# Mutating a nanobody against an Archaeoglobus ArsR family protein

The target was an ArsR family transcriptional regulatory protein from Archaeoglobus.

Target sequence: MDWQHRECSFYVVNLHSEGAKALAAELSSEVGLKILKELYRNPLSVMDLSANLEIPVSTVQYHVNRLLELGVIREAERKLGKRLRDVKTYVYDKEGIIFLNCPEPSGDTTKSE

Starting nanobody, numbered sequentially along the chain: QVQLVETGGGLVQTGGSLRLSCKASGRTSGDLTTGWFRQAPGKERDFVAKIRWSSGRTTYADSVKGRFTISRDNASNMVYLLMNNLKPEDTAVYYCAAVPELFIAGGREDDYAYWGQGTQVTVSS

Predicted starting complex, target first:
Amino acid sequence: MDWQHRECSFYVVNLHSEGAKALAAELSSEVGLKILKELYRNPLSVMDLSANLEIPVSTVQYHVNRLLELGVIREAERKLGKRLRDVKTYVYDKEGIIFLNCPEPSGDTTKSE
Amino acid sequence: QVQLVETGGGLVQTGGSLRLSCKASGRTSGDLTTGWFRQAPGKERDFVAKIRWSSGRTTYADSVKGRFTISRDNASNMVYLLMNNLKPEDTAVYYCAAVPELFIAGGREDDYAYWGQGTQVTVSS
Repeated sequence: MDWQHRECSFYVVNLHSEGAKALAAELSSEVGLKILKELYRNPLSVMDLSANLEIPVSTVQYHVNRLLELGVIREAERKLGKRLRDVKTYVYDKEGIIFLNCPEPSGDTTKSE
Repeated sequence: QVQLVETGGGLVQTGGSLRLSCKASGRTSGDLTTGWFRQAPGKERDFVAKIRWSSGRTTYADSVKGRFTISRDNASNMVYLLMNNLKPEDTAVYYCAAVPELFIAGGREDDYAYWGQGTQVTVSS
């Protein structure tokens, strides 16, 4: 058992941001959530996800695309020795997602901190 | 997925100037926050500056305030870092980073989802 994990890191979403509703919709989807859980610190291809979750490839691809567009998951590459082709893999590397109500910043664009 | 490519690095004399460019391509559901980080040999990757695409709001590390300017060209997917009055301690590999504005991003590496491969900036004495 590896007890030396990274410190927890989170995506932080402002409730008022554009896209917050779309992200919440994916997280409420059974398939979307299963994909996210399977990808946690575990780079997998669409074919891997389909096999592991017993979900049709087309359905997996649909949800992977939505999660990619939202930026929740990202592309990673499988690492093998010499290869004639690479297989795209995807990963989710945050411990969670926090939705919060954050005040909007002031309008000073040159000195904002 | 977004891809980032940095250009504009090179060798420059102390007191000189360089402009780095970051081209974003690919697909996202909205505007990005784009930032620059830098890594000197043997050091951690440090925050330099960021810009929010939607508002143009900028934030700078204290070490570069007044010398560096981050900007975005709305007509292209280009973000620039204009570096003036360069010093030997500015020598580093400079990385462009980005994340959808959906996510709050500050000066931490972990706040950013997409990264370029970096461009070398060397400031000679």

Every structure and binding outcome here was predicted by a model, and none was measured in an experiment.

## 1. T59I/I104F/D110S/Y114P

In the starting binder's CDR3, Ile104 paired backbones with target Val12 and lay against Val12, Asn14 and Cys102. Binder Asp110 formed a salt bridge with target Arg6 and a backbone hydrogen bond to Lys94, while binder Thr59 and Tyr114 only grazed the surface.

The predicted effect on binding was strongly unfavorable, so the start remained the running best. The model could not place the variant reliably, leaving no contacts to show which mutation was responsible.

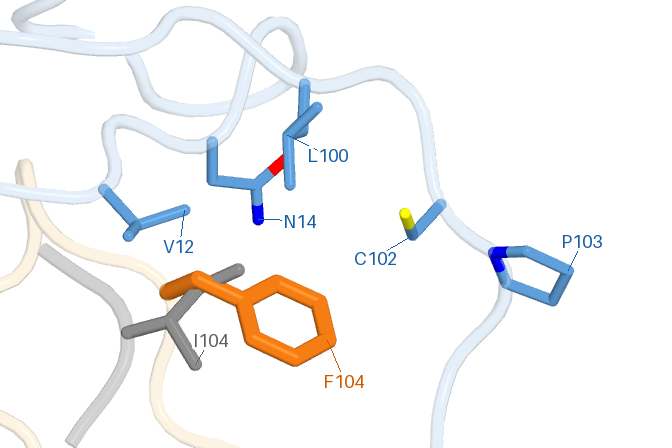
I104F is shown near target Val12, Asn14 and Cys102, with the old side chain gray, the new one orange and target residues blue. Only one of the repeated predictions is pictured each time, with dashes for its possible hydrogen bonds; the discussion ignores those that don't recur across predictions.

## 2. S29Y/R52K/F103Y/I104F

Binder Ser29, in CDR1, hydrogen-bonded to target Glu69, and Arg52, in CDR2, had no lasting partner. In CDR3, next to Ile104, Phe103 sat among target Tyr11, Val13, Leu23, Gly71 and Val72.

This variant was a better predicted binder than the running best and replaced it. In a shifted pose, Tyr29 kept the backbone pairing with target Glu69 and reached the helical residues Gly19, Ala22 and Leu70. Lys52 formed a salt bridge with target Glu104, Tyr103 hydrogen-bonded to the backbone of target Leu70, and Phe104 kept its backbone pairing while reaching target Val13. Broader aromatic contact and new polar bonds probably helped, though no single mutation could be credited.

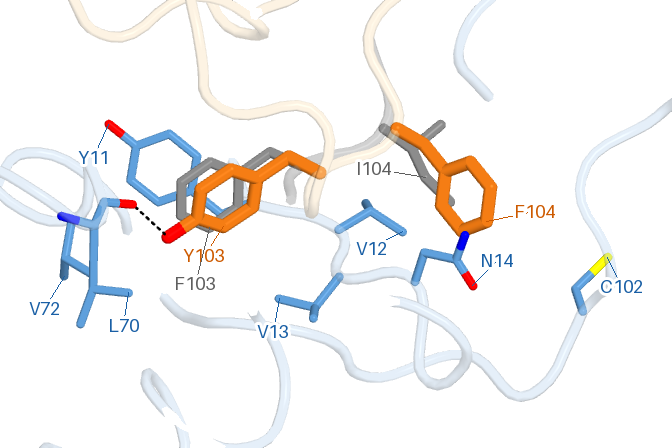
F103Y and I104F are shown with target Tyr11, Val12, Val13 and Leu70.

## 3. D31G/A113N

Asp31, in CDR1, made no persistent contact, and Ala113, in CDR3, rested on target Gly71.

With these mutations, modelled binding rose, and both were carried forward. Asn113 leaned against target Tyr11 and hydrogen-bonded to the Gly71 backbone, which an alanine side chain cannot do. Binder Gln1 gained a hold on target Glu75, while binder Tyr114 lost its hydrogen bonds. The new amide was a plausible cause, although removing an acid near an acidic part of the target may also have helped.

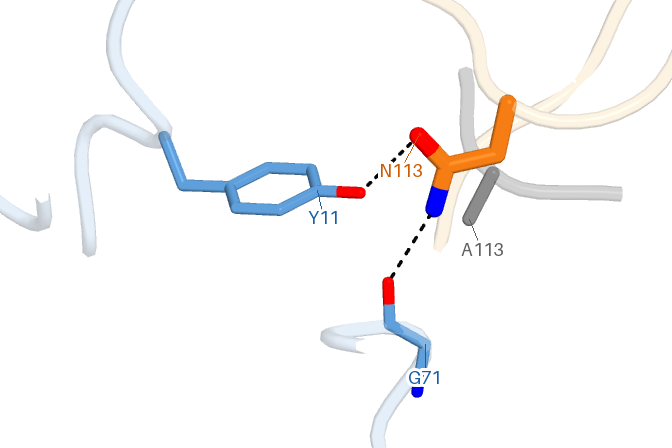
A113N is shown beside target Tyr11 and Gly71.

## 4. S55H/F104A/D110S/Y114L

Binder Phe104 covered target Val12, Val13, Asn14 and Cys102, and the backbone of Asp110 bonded to target Lys94. Binder Ser55 and Tyr114 made only glancing contact.

The computed effect was unfavorable, and variant 3 stayed the running best. Ala104 and Ser110 preserved the backbone hydrogen bonds, but Ala104 touched only target Val12, and His55 and Leu114 found no regular partner. The likeliest cost was the missing ring, since a methyl group covers little of the target's strand.

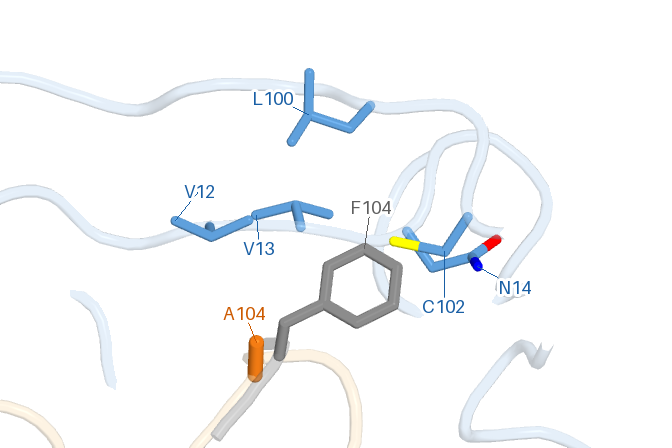
F104A is shown with target Val12, Val13, Asn14 and Cys102.

## 5. Y29S/L102I/Y103F/F104I

Binder Tyr29 lay across target Glu18, Gly19, Ala22 and Leu70. In CDR3, Leu102 touched target Val13 and Gly19 and paired backbones with Asn14, Tyr103 bonded to target Leu70, and Phe104 covered the strand around target Val12.

The variant was predicted to be a worse binder than the running best and was dropped. Ser29 disengaged, and binder Arg27 lost its salt bridge to target Glu69. Ile102 retained only target Gly19 and Ile104 only Val12, while Phe103 lacked the bond to Leu70. Both loops appeared to have loosened together.

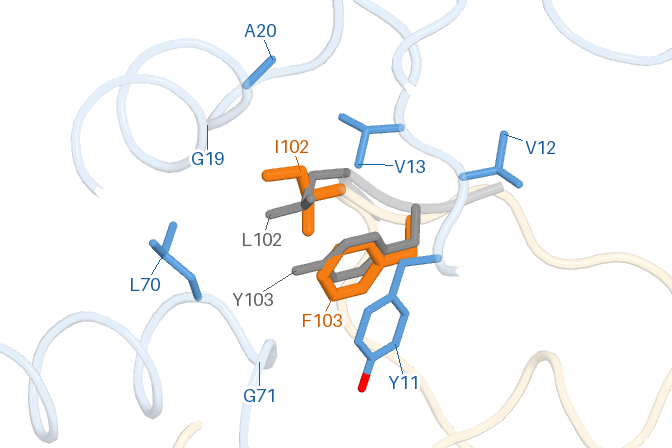
Y103F and L102I are shown among target Tyr11, Val13, Gly19 and Leu70.

## 6. Y103T/F104Y

Binder Tyr103 nestled among target Tyr11, Val13, Leu23 and Gly71, and Phe104 lay along the strand from target Val12 to Asn14.

Binding dropped sharply, according to the model, and neither mutation was kept. No dependable pose emerged. Short, branched threonine probably could not fill the space left by the ring, whereas F104Y was the milder chemical change.

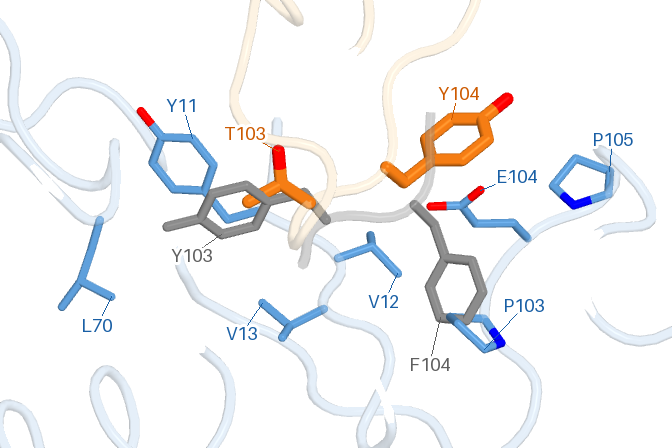
Y103T and F104Y are shown with target Tyr11, Val12, Val13 and Leu70.

## 7. T28N/Y29S/K52N/Y103S

Binder Thr28 brushed target Glu69, and Lys52 formed a salt bridge with target Glu104. Binder Tyr29 and Tyr103 both engaged target Leu70 and the surface around it.

The prediction was strongly unfavorable, and the variant was discarded. Its position on the target was too uncertain for contacts to be read. Losing two rings and a positive charge plausibly weakened all three CDRs at once.

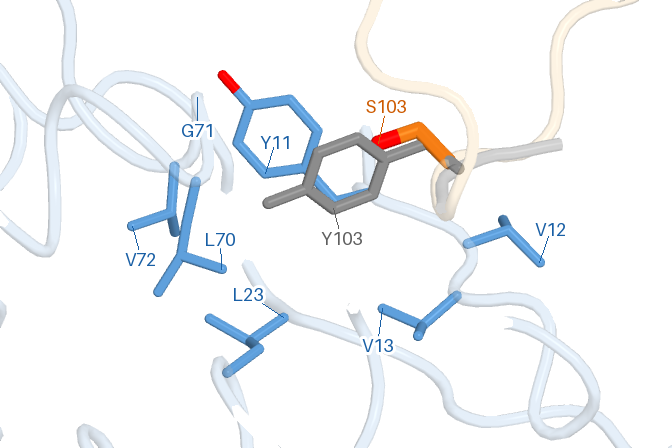
Y103S, laid onto the earlier design's pose, is shown with target Tyr11, Val13 and Leu23.

## 8. Y29N/L102P/F104N/N113E

Binder Leu102 and Phe104 paired backbones with target Asn14 and Val12, respectively. Tyr29 rested on the target's helices, and Asn113 engaged target Tyr11 and Gly71.

This was a far worse modelled binder than the running best, and it was set aside without a credible pose. Proline has no backbone NH and fits strands poorly, so it may have disrupted the pairing. The two asparagines also removed aromatic surface, so the cause remained open.

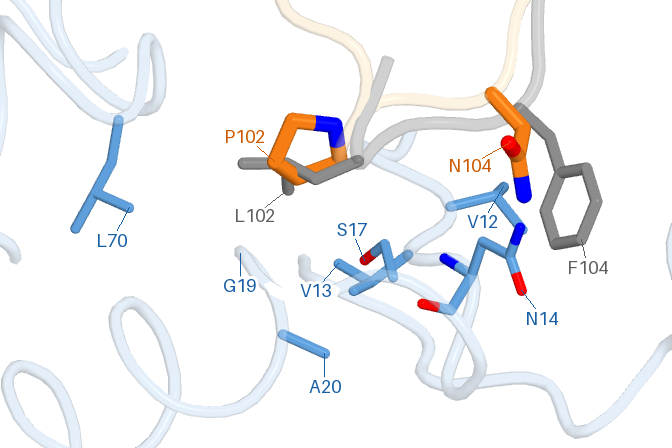
F104N and L102P, overlaid on the earlier design's pose, are shown with target Val12, Val13, Asn14 and Gly19.

## 9. Y29R/S55Y/G56V/Y103S

In CDR2, Ser55 and Gly56 skimmed the target's tail around Thr109. Binder Tyr29 covered target Gly19 and Ala22, and Tyr103 reached target Val13 and Leu23.

Predicted binding fell steeply, leaving variant 3 in place. The model again settled on no clear arrangement. As in variants 6 and 7, a small polar residue had replaced Tyr103, which suggested that this largely nonpolar site needed a bigger side chain.

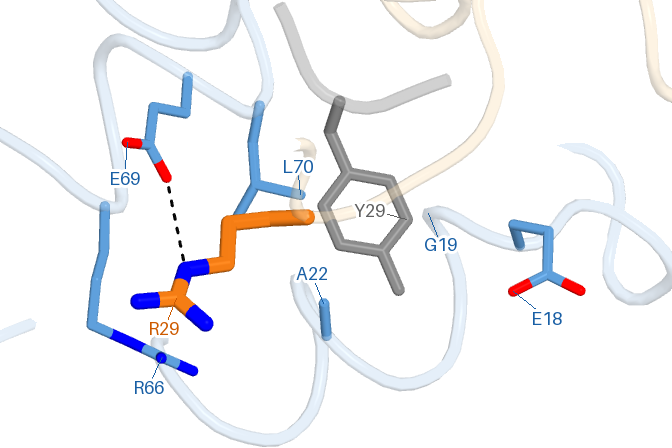
Y29R is shown near target Glu18, Ala22, Glu69 and Leu70.

## 10. Y103F/F104I

These mutations restored two starting residues. Binder Tyr103 had hydrogen-bonded to the backbone of target Leu70, and Phe104 had touched target Val12, Val13, Asn14 and Cys102.

The reversion was computed to be unfavorable and was not kept. Phe103 occupied the same site without the hydrogen bond, and Ile104 no longer reached target Val13. This supported the value of the Tyr103 and Phe104 pair, though it did not separate the hydroxyl of one from the ring of the other.

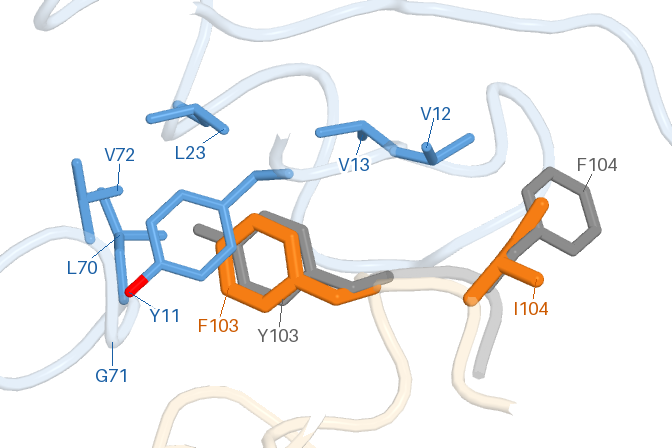
Y103F and F104I are shown with target Val12, Val13, Leu23 and Leu70.

## 11. Y29R/R57Y/Y103G/Y114F

Binder Tyr29 and Tyr103 both met target Leu70. Arg57, in CDR2, lightly touched the loop around target Pro105, and Tyr114 grazed target Leu68 and Gly71.

The variant was expected to bind far worse than the running best and was rejected. It yielded no trustworthy contacts. Glycine would both empty the site that Tyr103 filled and make CDR3 more flexible, so Y103G was the leading suspect.

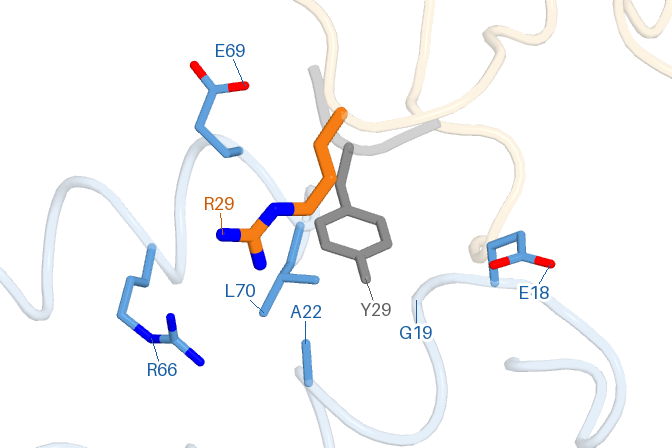
Y29R is shown with target Glu18, Gly19, Arg66 and Glu69.

## 12. Y29S/L102Y/D110S/N113A

Binder Leu102 fitted against target Val13 and Gly19, and Tyr29 also touched Gly19. Asp110 bonded to target Lys94, and Asn113 held target Tyr11 and Gly71.

Modelled binding dropped a long way, and variant 3 was retained. The pose moved, with Tyr102 reaching target Leu70 and Ser110 adding a hydrogen bond to Lys94. However, Ser29 nearly lost contact, Ala113 gave up target Tyr11 and the hydrogen bond to Gly71, and binder Gln1 released target Glu75. The bulkier Tyr102 may have displaced the binder, and the added contacts apparently did not offset the losses.

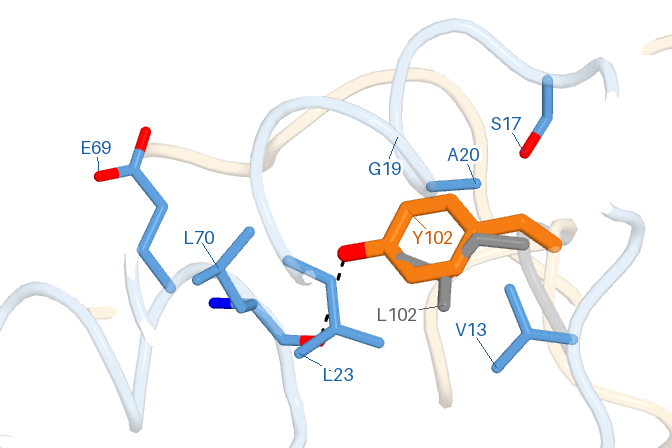
L102Y is shown among target Val13, Gly19, Leu23 and Leu70.

## 13. T28S/W53Q/P100Q/E109P

Binder Thr28 lay just within reach of target Glu69, and Pro100, in CDR3, brushed target Leu70 and Gly71. Binder Trp53 and Glu109 had no stable contacts with the target.

The predicted effect was favorable, and this variant became the running best. Gln100 hydrogen-bonded to the backbone of target Glu69 and rested against Leu70, while the other three positions gained nothing. A flexible amide reaching exposed backbone was the simplest explanation, although the other mutations could have acted through loop shape.

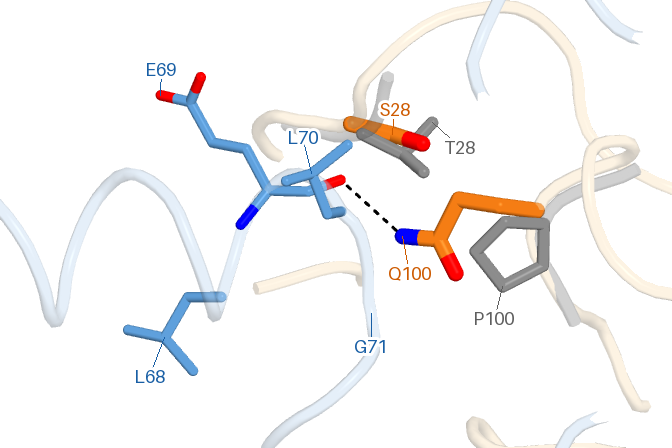
P100Q and T28S are shown beside target Glu69, Leu70 and Gly71.

## 14. Y29L/S55D/Q100P/F104I

Binder Tyr29 and Gln100 both engaged target Glu69 and Leu70, and Phe104 spanned target Val12 to Asn14. Ser55 had no consistent partner.

The model made this a far worse binder than the running best, so it was dropped. Neither Leu29 nor Asp55 held the target, Pro100 touched only target Gly71, and Ile104 missed Val13. Weakening two contacts with the Glu69 and Leu70 segment at once probably accounted for much of the loss.

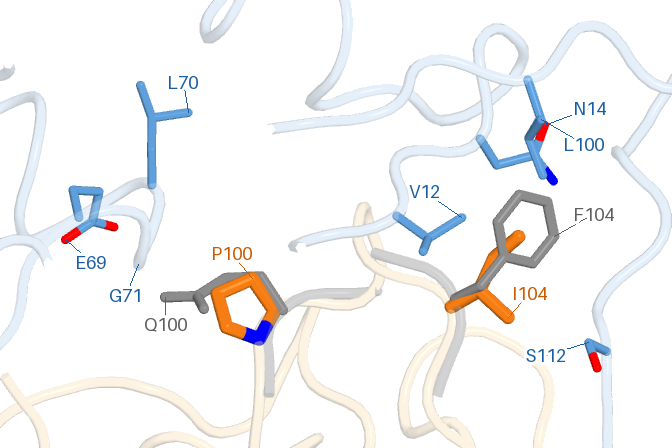
F104I and Q100P are shown with target Val12, Asn14, Glu69 and Leu70.

## 15. S28I/Y29L

In CDR1, Ser28 only grazed target Glu69, while Tyr29 paired backbones with it and covered target Gly19, Ala22 and Leu70.

Computed binding declined, and variant 13 stayed. Ile28 remained peripheral. Leu29 kept the backbone pairing and touched target Glu69 and Leu70, but fell short of Gly19 and Ala22. This suggested that reach toward that second helix mattered more than hydrophobicity alone.

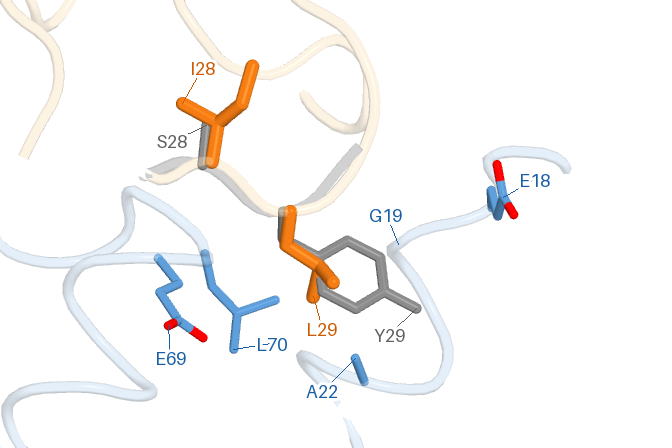
Y29L and S28I are shown with target Gly19, Ala22, Glu69 and Leu70.

## 16. Y103M/D110Q

Binder Tyr103 sat among target Tyr11, Val13, Leu23 and Gly71 and bonded to Leu70. Asp110 met target Lys94 through its own backbone.

The modelled effect was strongly unfavorable, and the pair was discarded. The binder changed position. Gln110 preserved the bond to target Lys94, but Met103 touched only Tyr11. The loss therefore seemed to come from position 103, where a flexible hydrophobic chain replaced a broad, rigid ring.

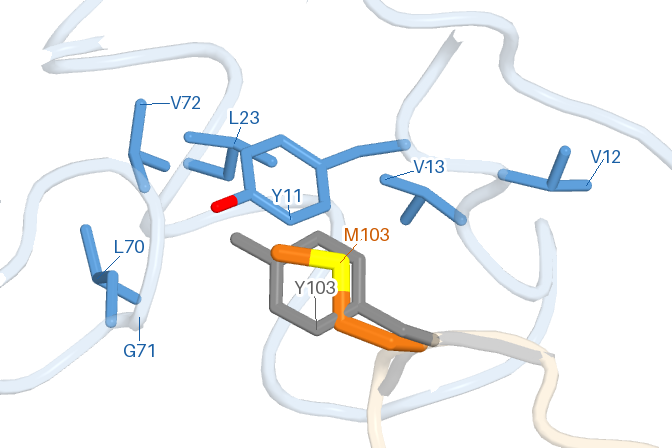
Y103M is shown among target Tyr11, Val13, Leu23 and Gly71.

## 17. Y29R/F104Y

Binder Tyr29 bridged target Gly19, Ala22 and Leu70, and Phe104 lay over target Val12, Val13 and Asn14.

The variant was predicted to bind about as well as the running best, which stayed unchanged. Arg29 kept the backbone pairing with target Glu69, touched Leu70 and formed a salt bridge with Glu18. Tyr104 engaged only target Val12. Long arginine may have traded nonpolar contact for a charge pair, though opposing effects of the two mutations could have cancelled. This tolerance strengthened the case against the position 103 mutations in variants 6, 9 and 11.

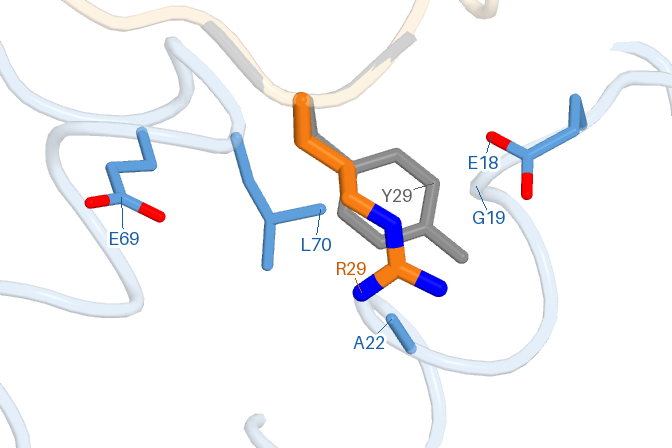
Y29R is shown beside target Glu18, Glu69 and Leu70.

## 18. S28T/Y29S/G31D/F104I

All four mutations restored starting residues. Binder Tyr29 had spanned the target's helices and Phe104 its strand, whereas Ser28 and Gly31 had made little or no contact.

Binding fell sharply in the prediction, and the variant was not kept. Ser29 and Ile104 retained their backbone pairings, but Ser29 lost target Gly19 and Ala22, and Ile104 exchanged target Val13 for Cys102. Backbone bonds apparently could not make up for the two rings, and an indirect cost of Asp31 remained possible.

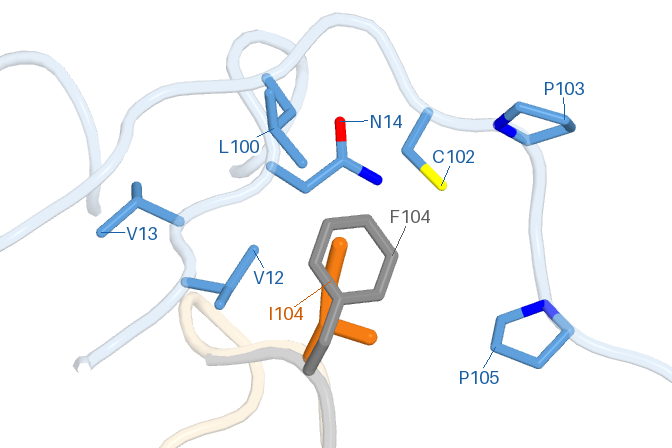
F104I is shown with target Val12, Val13, Asn14 and Cys102.

## What the predictions favor

Variant 13 was the best design overall, carrying T28S/S29Y/D31G/R52K/W53Q/P100Q/F103Y/I104F/E109P/A113N. It was predicted to bind far better than the start, with moderate confidence in its interface.

Final sequence: QVQLVETGGGLVQTGGSLRLSCKASGRSYGGLTTGWFRQAPGKERDFVAKIKQSSGRTTYADSVKGRFTISRDNASNMVYLLMNNLKPEDTAVYYCAAVQELYFAGGRPDDYNYWGQGTQVTVSS

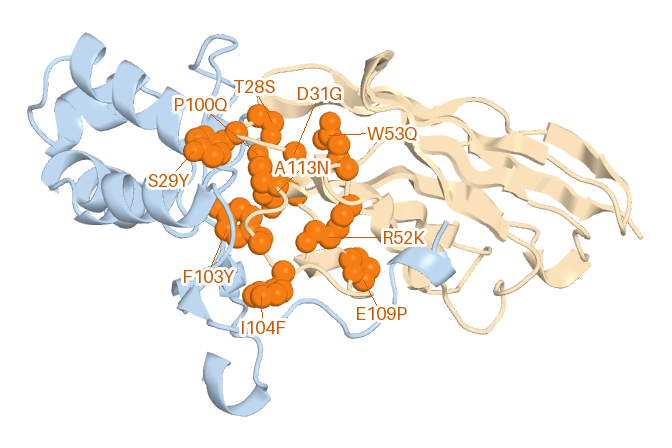
The final complex is shown with the target pale blue, the binder pale orange and side chains that differ from the start as orange spheres.

The predictions favored a CDR3 that paired its backbone with target Val12 and Asn14 and covered the adjoining nonpolar surface. Binder position 103 appeared the most demanding, with tyrosine filling the site by target Tyr11, Val13 and Leu23 while bonding to Leu70. Leucine at 102 and an aromatic ring at 104 completed this core. In CDR1, position 29 favored a far-reaching side chain, tyrosine or possibly arginine.

Around the core, the best design used the amides Gln100 and Asn113 to meet the target backbone at Glu69 and Gly71. It also matched target acids with binder bases, Glu69 with Arg27 and Glu104 with Lys52 and Arg57, although none of these was tested alone. The predictions disfavored variants with a nonaromatic residue at 103, a replacement for Leu102, a shorter side chain at 29 or no ring at 104.